Side-chain substitutions in a minibinder against a PLD phosphodiesterase domain-containing protein

The surface we are looking at is a short, partly hydrophobic strand, flanked by loops and a helical patch that carry aromatic and positively charged side chains. It belongs to a PLD phosphodiesterase domain-containing protein from Pentapetalae, and a 90-residue minibinder covers it by laying its own third strand alongside.

The target sequence: MSNKQRIVKLFCPLVSKAVWLVVWDEQRLDLGSIARTFGLDPSTLKLNGHFISRGVDFIASSVTWNSLISFFSARGFSTGKNHQDALIVDGKLTKLGSNNMKSSWDSSLWVISFDH

The starting binder: STFTLTVTFTLRDGSTVTIYAAVDEDDPDGEIIFFVDPSEGVDLTPAEIWRELRRRSAALSPELARLIRRFGPAEGLRRLVRLVLRRRRQ

Co-folded model of the target and the binder:
Amino acid sequence: MSNKQRIVKLFCPLVSKAVWLVVWDEQRLDLGSIARTFGLDPSTLKLNGHFISRGVDFIASSVTWNSLISFFSARGFSTGKNHQDALIVDGKLTKLGSNNMKSSWDSSLWVISFDH
Amino acid sequence: STFTLTVTFTLRDGSTVTIYAAVDEDDPDGEIIFFVDPSEGVDLTPAEIWRELRRRSAALSPELARLIRRFGPAEGLRRLVRLVLRRRRQ
Repeated sequence: MSNKQRIVKLFCPLVSKAVWLVVWDEQRLDLGSIARTFGLDPSTLKLNGHFISRGVDFIASSVTWNSLISFFSARGFSTGKNHQDALIVDGKLTKLGSNNMKSSWDSSLWVISFDH
Repeated sequence: STFTLTVTFTLRDGSTVTIYAAVDEDDPDGEIIFFVDPSEGVDLTPAEIWRELRRRSAALSPELARLIRRFGPAEGLRRLVRLVLRRRRQ
């Protein structure tokens, strides 16, 4: 099994913000980091309308990107592979996320600084 | 390959919640991952969804209800997945 690199587009309609992530298939999801990126409360975070959990919380997720993408692909959901296929991120804004707006308006795609 | 047990239940307003409990068939004692799909308009947290499963489990499966009563909704469902997977492999 190869640890394949992917580029995954996330889009949050609530804040009209898109990012591109560079991830590896065996890399674990960091739902907290995703929530912070969009200013969302992690306990309310959904990907393509789904909560992802090992139990009653999301903090210690062991879901890999490969597992997530395979789950969505098998069910006809988006997988984030291009502009038309973004993974849809939803959740409720945090007060901190709402107030931390220094240079964060999102008229553009992010180039993620994982370097080429 | 992945084994998935699917549980769907209906809330009072007629909306649905589906829980997919997935485990790697090649590691049947491995971690079980829950993907929880509340239908459009459902405004429940994951904790509230597990509580609703507890309330409705008897109508779904008496075996699930017994496991949830003893171990709670998440652990009860996890144990059911393991039982079903082991029965299937016999």

Structures and outcomes alike are computed rather than measured, with each effect drawn from a comparison of predicted interfaces. Every design makes substitutions in the incumbent, the best binder so far, and is judged against it.

1. V36W+A74Q is predicted to be severely damaging. Binder V36 pairs its backbone with target F51 and rests against that residue, while A74, in the third helix, only grazes target G55. With both enlarged, the binder has no reliable placement. Crowding is plausible, but we cannot assign it to either substitution.

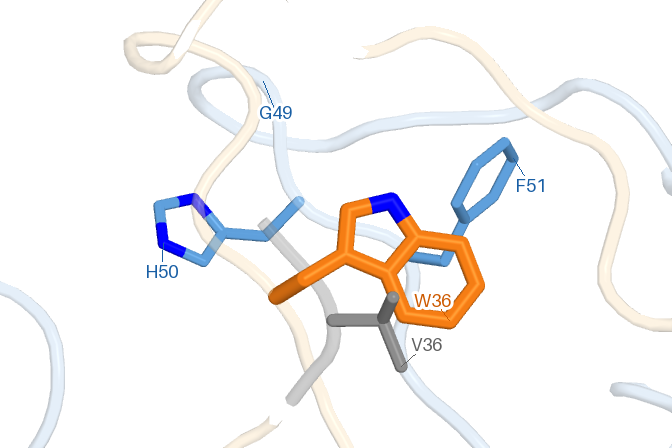
V36W is overlaid on the incumbent's pose near target G49, H50 and F51, with the old side chain gray, the new one orange and target residues blue. Dashes in these pictures mark polar contacts in a single prediction; the text counts only contacts that most of the models share.

2. With D43L+P46G, predicted binding is much weaker. Binder D43 forms a loop salt bridge with target K92, and P46, in the first helix, lies against target F51 and F58. Leucine removes the charge and glycine the ring, so either could explain why no convincing complex emerges.

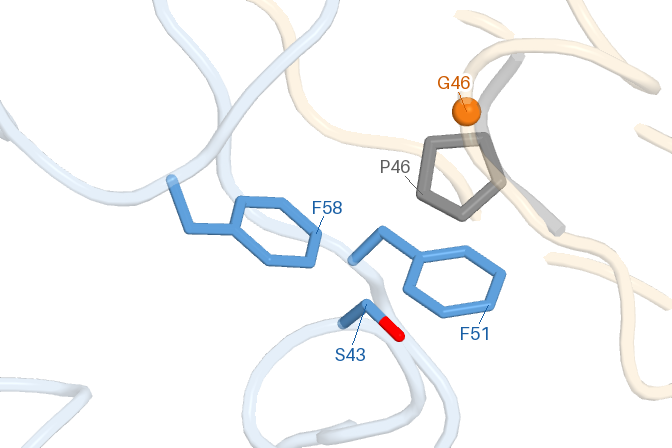
P46G is superimposed on the incumbent's pose beside target S43, F51 and F58.

3. V36M alone is strongly disfavored by the calculation. The pairing with target F51 gives way to an uncertain binding mode. Methionine can make the same backbone hydrogen bond as valine, so the side chain presumably fits these particular surroundings less well.

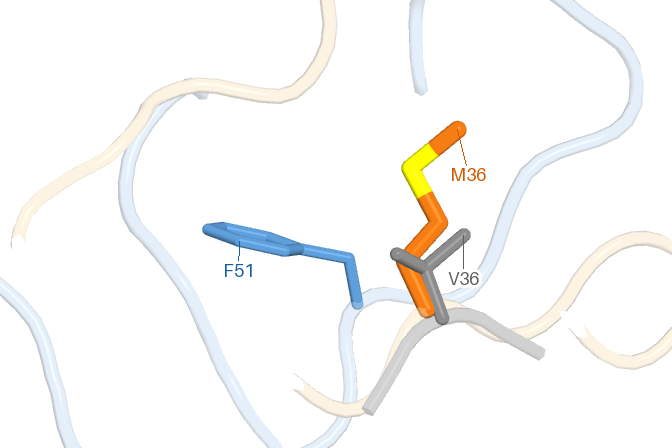
V36M appears beside target F51, using the incumbent's pose.

4. For E31L, predicted binding is sharply reduced. From a binder loop, E31 makes a salt bridge with target R54 and a hydrogen bond to target S62. Leucine can make neither, and the binder's position becomes doubtful, suggesting that this site needs a polar, probably acidic, group.

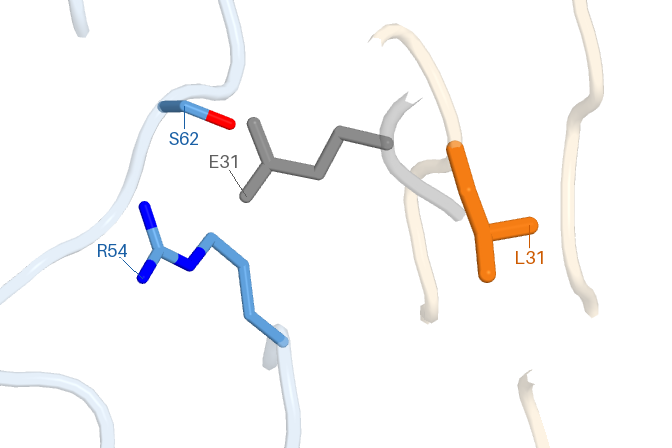
E31L is mapped onto the incumbent's pose near target R54 and S62.

5. V36M+D37E is predicted to be advantageous and becomes the incumbent. Binder M36 keeps the backbone bond and packing with target F51, and E37 lies against target H50 as aspartate does. Comparison with design 3 isolates D37E as helpful when methionine is present. Its longer reach may matter, but the unchanged contacts do not explain the reversal.

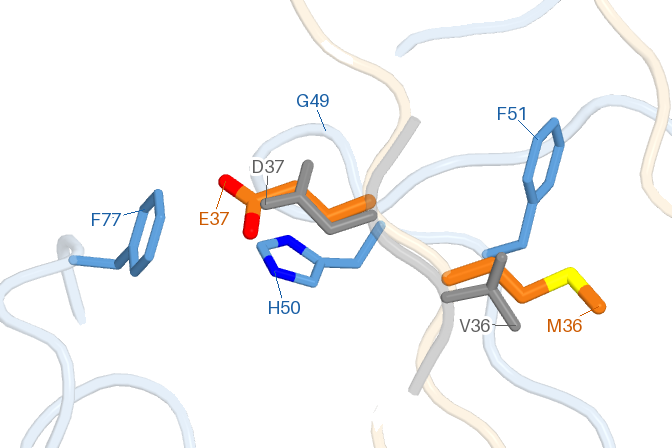
V36M+D37E is shown with target G49, H50, F51 and F77.

6. Predicted binding is far weaker with M36W+E37T. The incumbent's contacts with target F51 and H50 are replaced by no dependable arrangement. Tryptophan may be too bulky and threonine too short, although neither is tested alone.

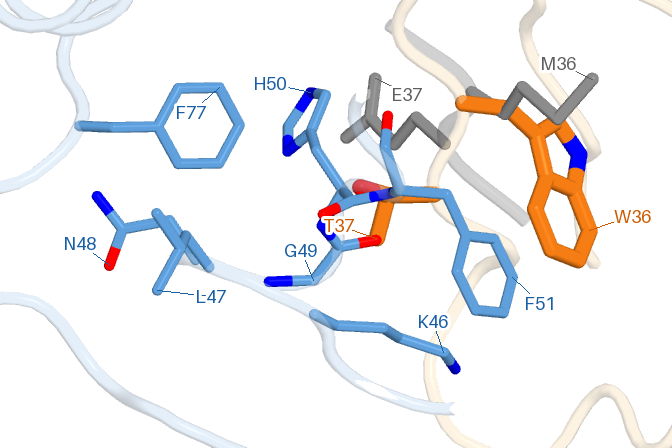
M36W+E37T is overlaid on the incumbent's pose near target K46, H50, F51 and F77.

7. The calculation heavily disfavors I33T+P38Q. On the binder's third strand, I33 meets target V63 and P38 meets target F51. Both replacements are more polar, and the docking becomes uncertain, plausibly because nonpolar packing suffers along the strand.

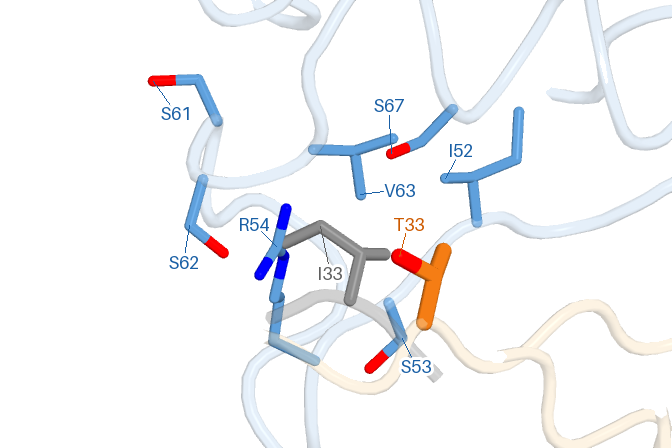
I33T is shown among target I52, R54, S62 and V63.

8. E31K+P46I leaves predicted binding greatly reduced, with no well-defined complex. Lysine puts a positive charge where binder E31 pairs with target R54, so repulsion is a reasonable inference. Isoleucine also reshapes the contact of binder P46 with target F51 and may share the blame.

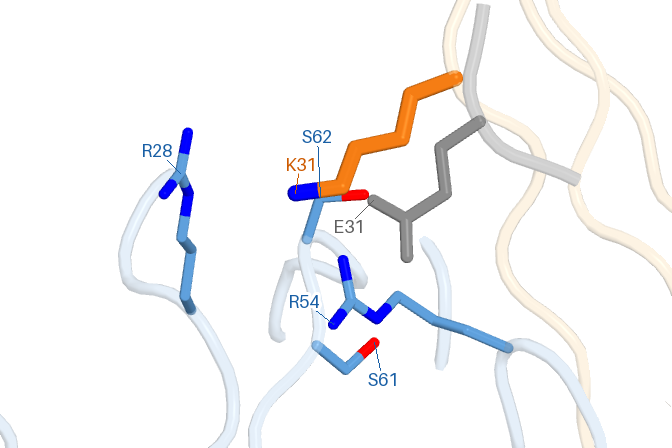
E31K is placed in the incumbent's pose near target R28, R54, S61 and S62.

9. F35D+M36L is predicted to be very damaging. Binder F35 nestles against target I52 and F71, next to the pairing of binder M36 with target F51. The variant cannot be placed with confidence. Burying aspartate among hydrophobic groups is probably costly, while leucine's contribution is unresolved.

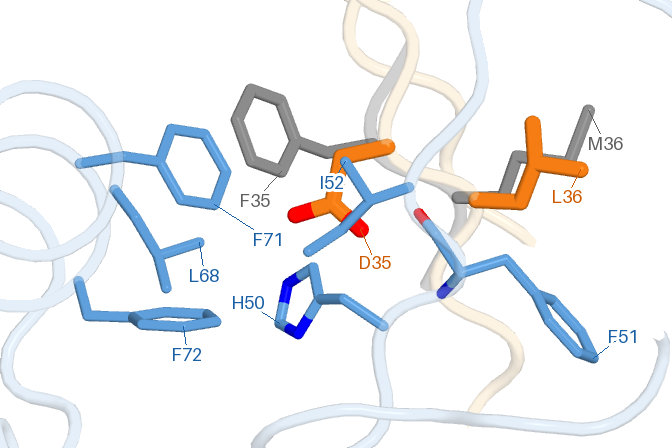
F35D+M36L is superimposed on the incumbent's pose near target F51, I52, L68 and F71.

10. With F35V+P46Y, predicted binding is again much weaker, and the binder's orientation is unclear. Valine remains hydrophobic but may not span target I52 and F71 as phenylalanine does. Tyrosine, meanwhile, may crowd the spot where the compact proline meets target F51.

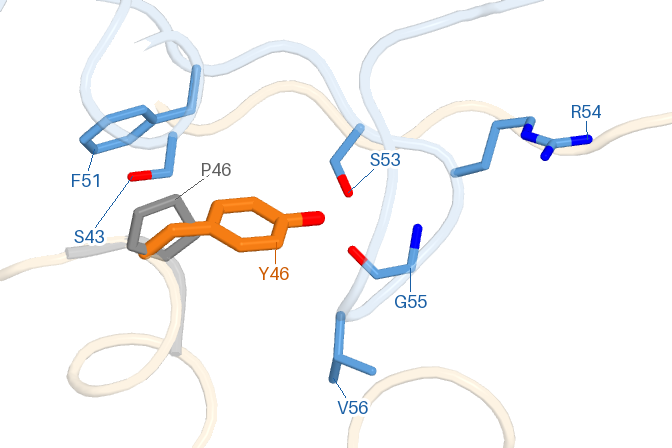
P46Y is drawn in the incumbent's pose with target S43, F51 and V56.

11. F35L+M36E is strongly disfavored by the calculation, which finds no trustworthy arrangement. Leucine removes the aromatic ring facing target I52 and F71, and glutamate brings charge beside target F51. Either change could disturb this largely nonpolar stretch.

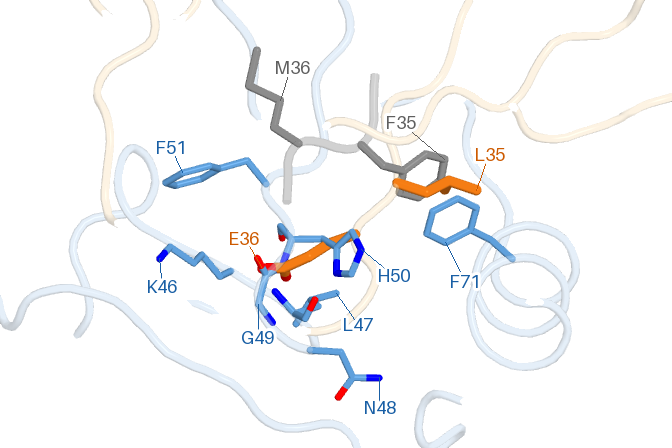
F35L+M36E is overlaid on the incumbent's pose near target H50, F51 and F71.

12. For T45V+P46V, predicted binding is markedly reduced. Binder T45, in a loop, only brushes target F51, whereas P46 sits firmly against it. No clear binding mode remains. Every replacement of this proline so far accompanies a large loss, hinting that its shape matters, though each comes with another substitution.

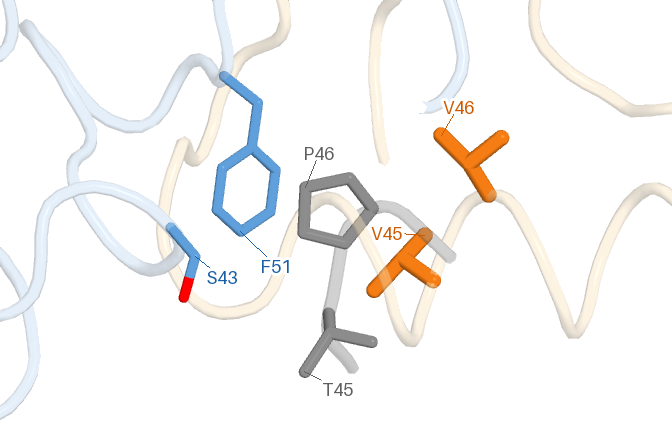
T45V+P46V appears in the incumbent's pose beside target S43 and F51.

13. With T2L, predicted binding is improved, and we carry this substitution forward. T2, on the binder's first strand, has no persistent target contact, and leucine just reaches target S67. So faint a contact hardly explains the gain.

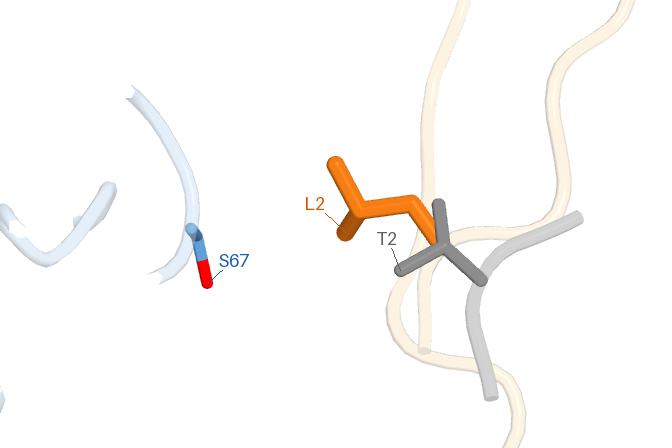
T2L is shown beside target S67.

14. P38D+L44A is predicted to be highly damaging. Binder P38 leans on target F51, which the binder's loop residue L44 touches lightly. Adding a charge and trimming the leucine may strip nonpolar cover from that ring, and the complex is no longer well defined.

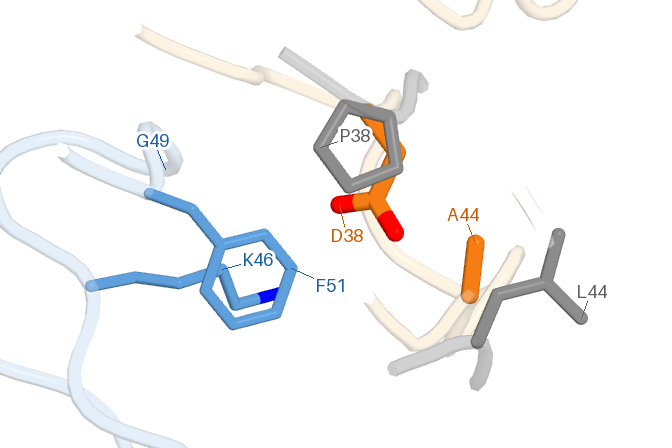
P38D+L44A is mapped onto the incumbent's pose near target K46, G49 and F51.

15. P38L on its own makes predicted binding far weaker. Proline's contact with target F51 gives way to uncertain docking, even though leucine is also nonpolar. We can infer that the compact ring or its backbone constraint matters beyond simple hydrophobicity.

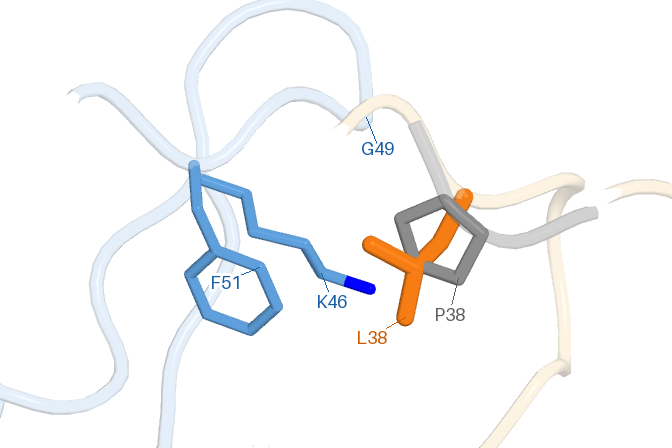
P38L is placed in the incumbent's pose with target K46, G49 and F51.

16. The calculation strongly disfavors F35Y+E37D. Tyrosine adds a hydroxyl where binder F35 meets target I52 and F71, and aspartate shortens the side chain facing target H50. The binder has no reliable placement, but tyrosine need not be responsible, because this also restores the M36 and D37 combination of design 3.

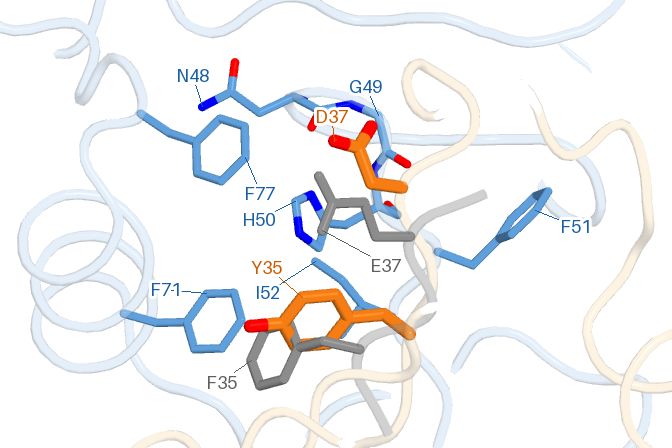
F35Y+E37D is superimposed on the incumbent's pose near target H50, I52, F71 and F77.

17. With T6P+P38E, predicted binding is greatly reduced. Binder position 38 trades packing against target F51 for a salt bridge with target K46, and binder T4 gains contact with target R75. Binder position 6 has no lasting target contact before or after. Proline may disrupt the first strand, or the new contacts may not repay the loss of P38.

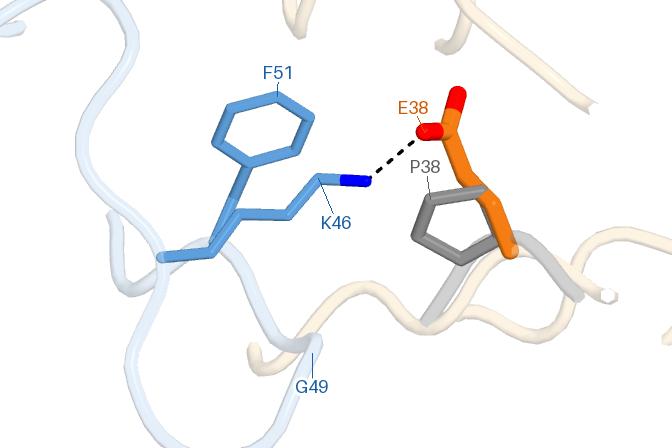
P38E is shown with target K46, G49 and F51.

18. E31D+I32V is favored by the calculation and replaces the incumbent. Binder D31 keeps the salt bridge with target R54 but gives up glutamate's packing against target S62. Binder V32, like isoleucine, only skims target S53 and R54. Shorter side chains may seat the loop better, but the contacts do not explain the gain, and neither substitution can claim it alone.

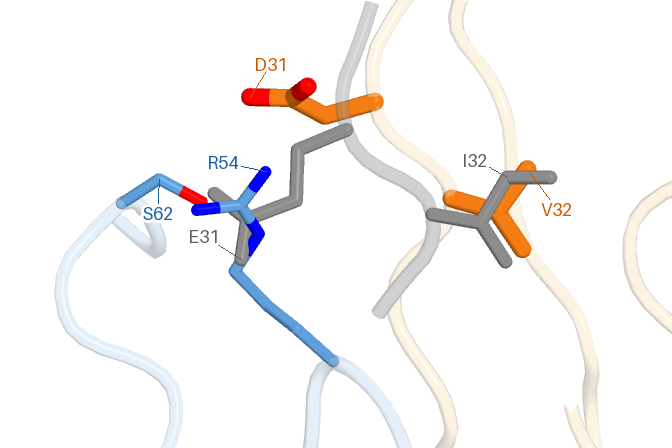
E31D+I32V is shown near target R54 and S62.

The best design overall is design 18, which carries T2L+E31D+I32V+V36M+D37E and has far stronger predicted binding than the starting binder.

Its sequence: SLFTLTVTFTLRDGSTVTIYAAVDEDDPDGDVIFFMEPSEGVDLTPAEIWRELRRRSAALSPELARLIRRFGPAEGLRRLVRLVLRRRRQ

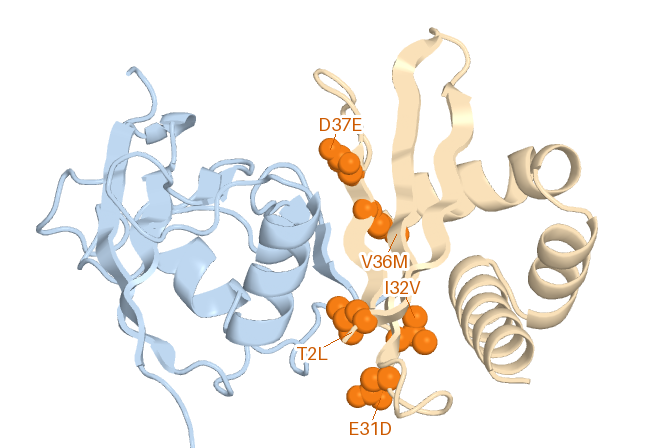
The whole final complex has the target in pale blue and the binder in pale orange, with side chains that differ from the start as orange spheres.

What, then, does this target want? The predictions favor a paired strand, with binder F34 and M36 making backbone hydrogen bonds to target S53 and F51. Nonpolar side chains surround that pairing: binder I33 against target V63, F35 against target I52 and F71, and P38, P46 and I49 around target F51. The evidence for proline is direct at binder position 38 and only suggestive at 46.

The predictions also favor an acid at binder position 31 facing target R54, best as aspartate alongside V32, and a leucine at position 2. Among the combinations tried, M36 is favored only with E37, which faces target H50. Binder D43 keeps its salt bridge with target K92, though its importance is not isolated. Designs are expected to fare poorly when they remove the acid at 31, replace either interface proline or F35, or bring very bulky or charged groups into the nonpolar center.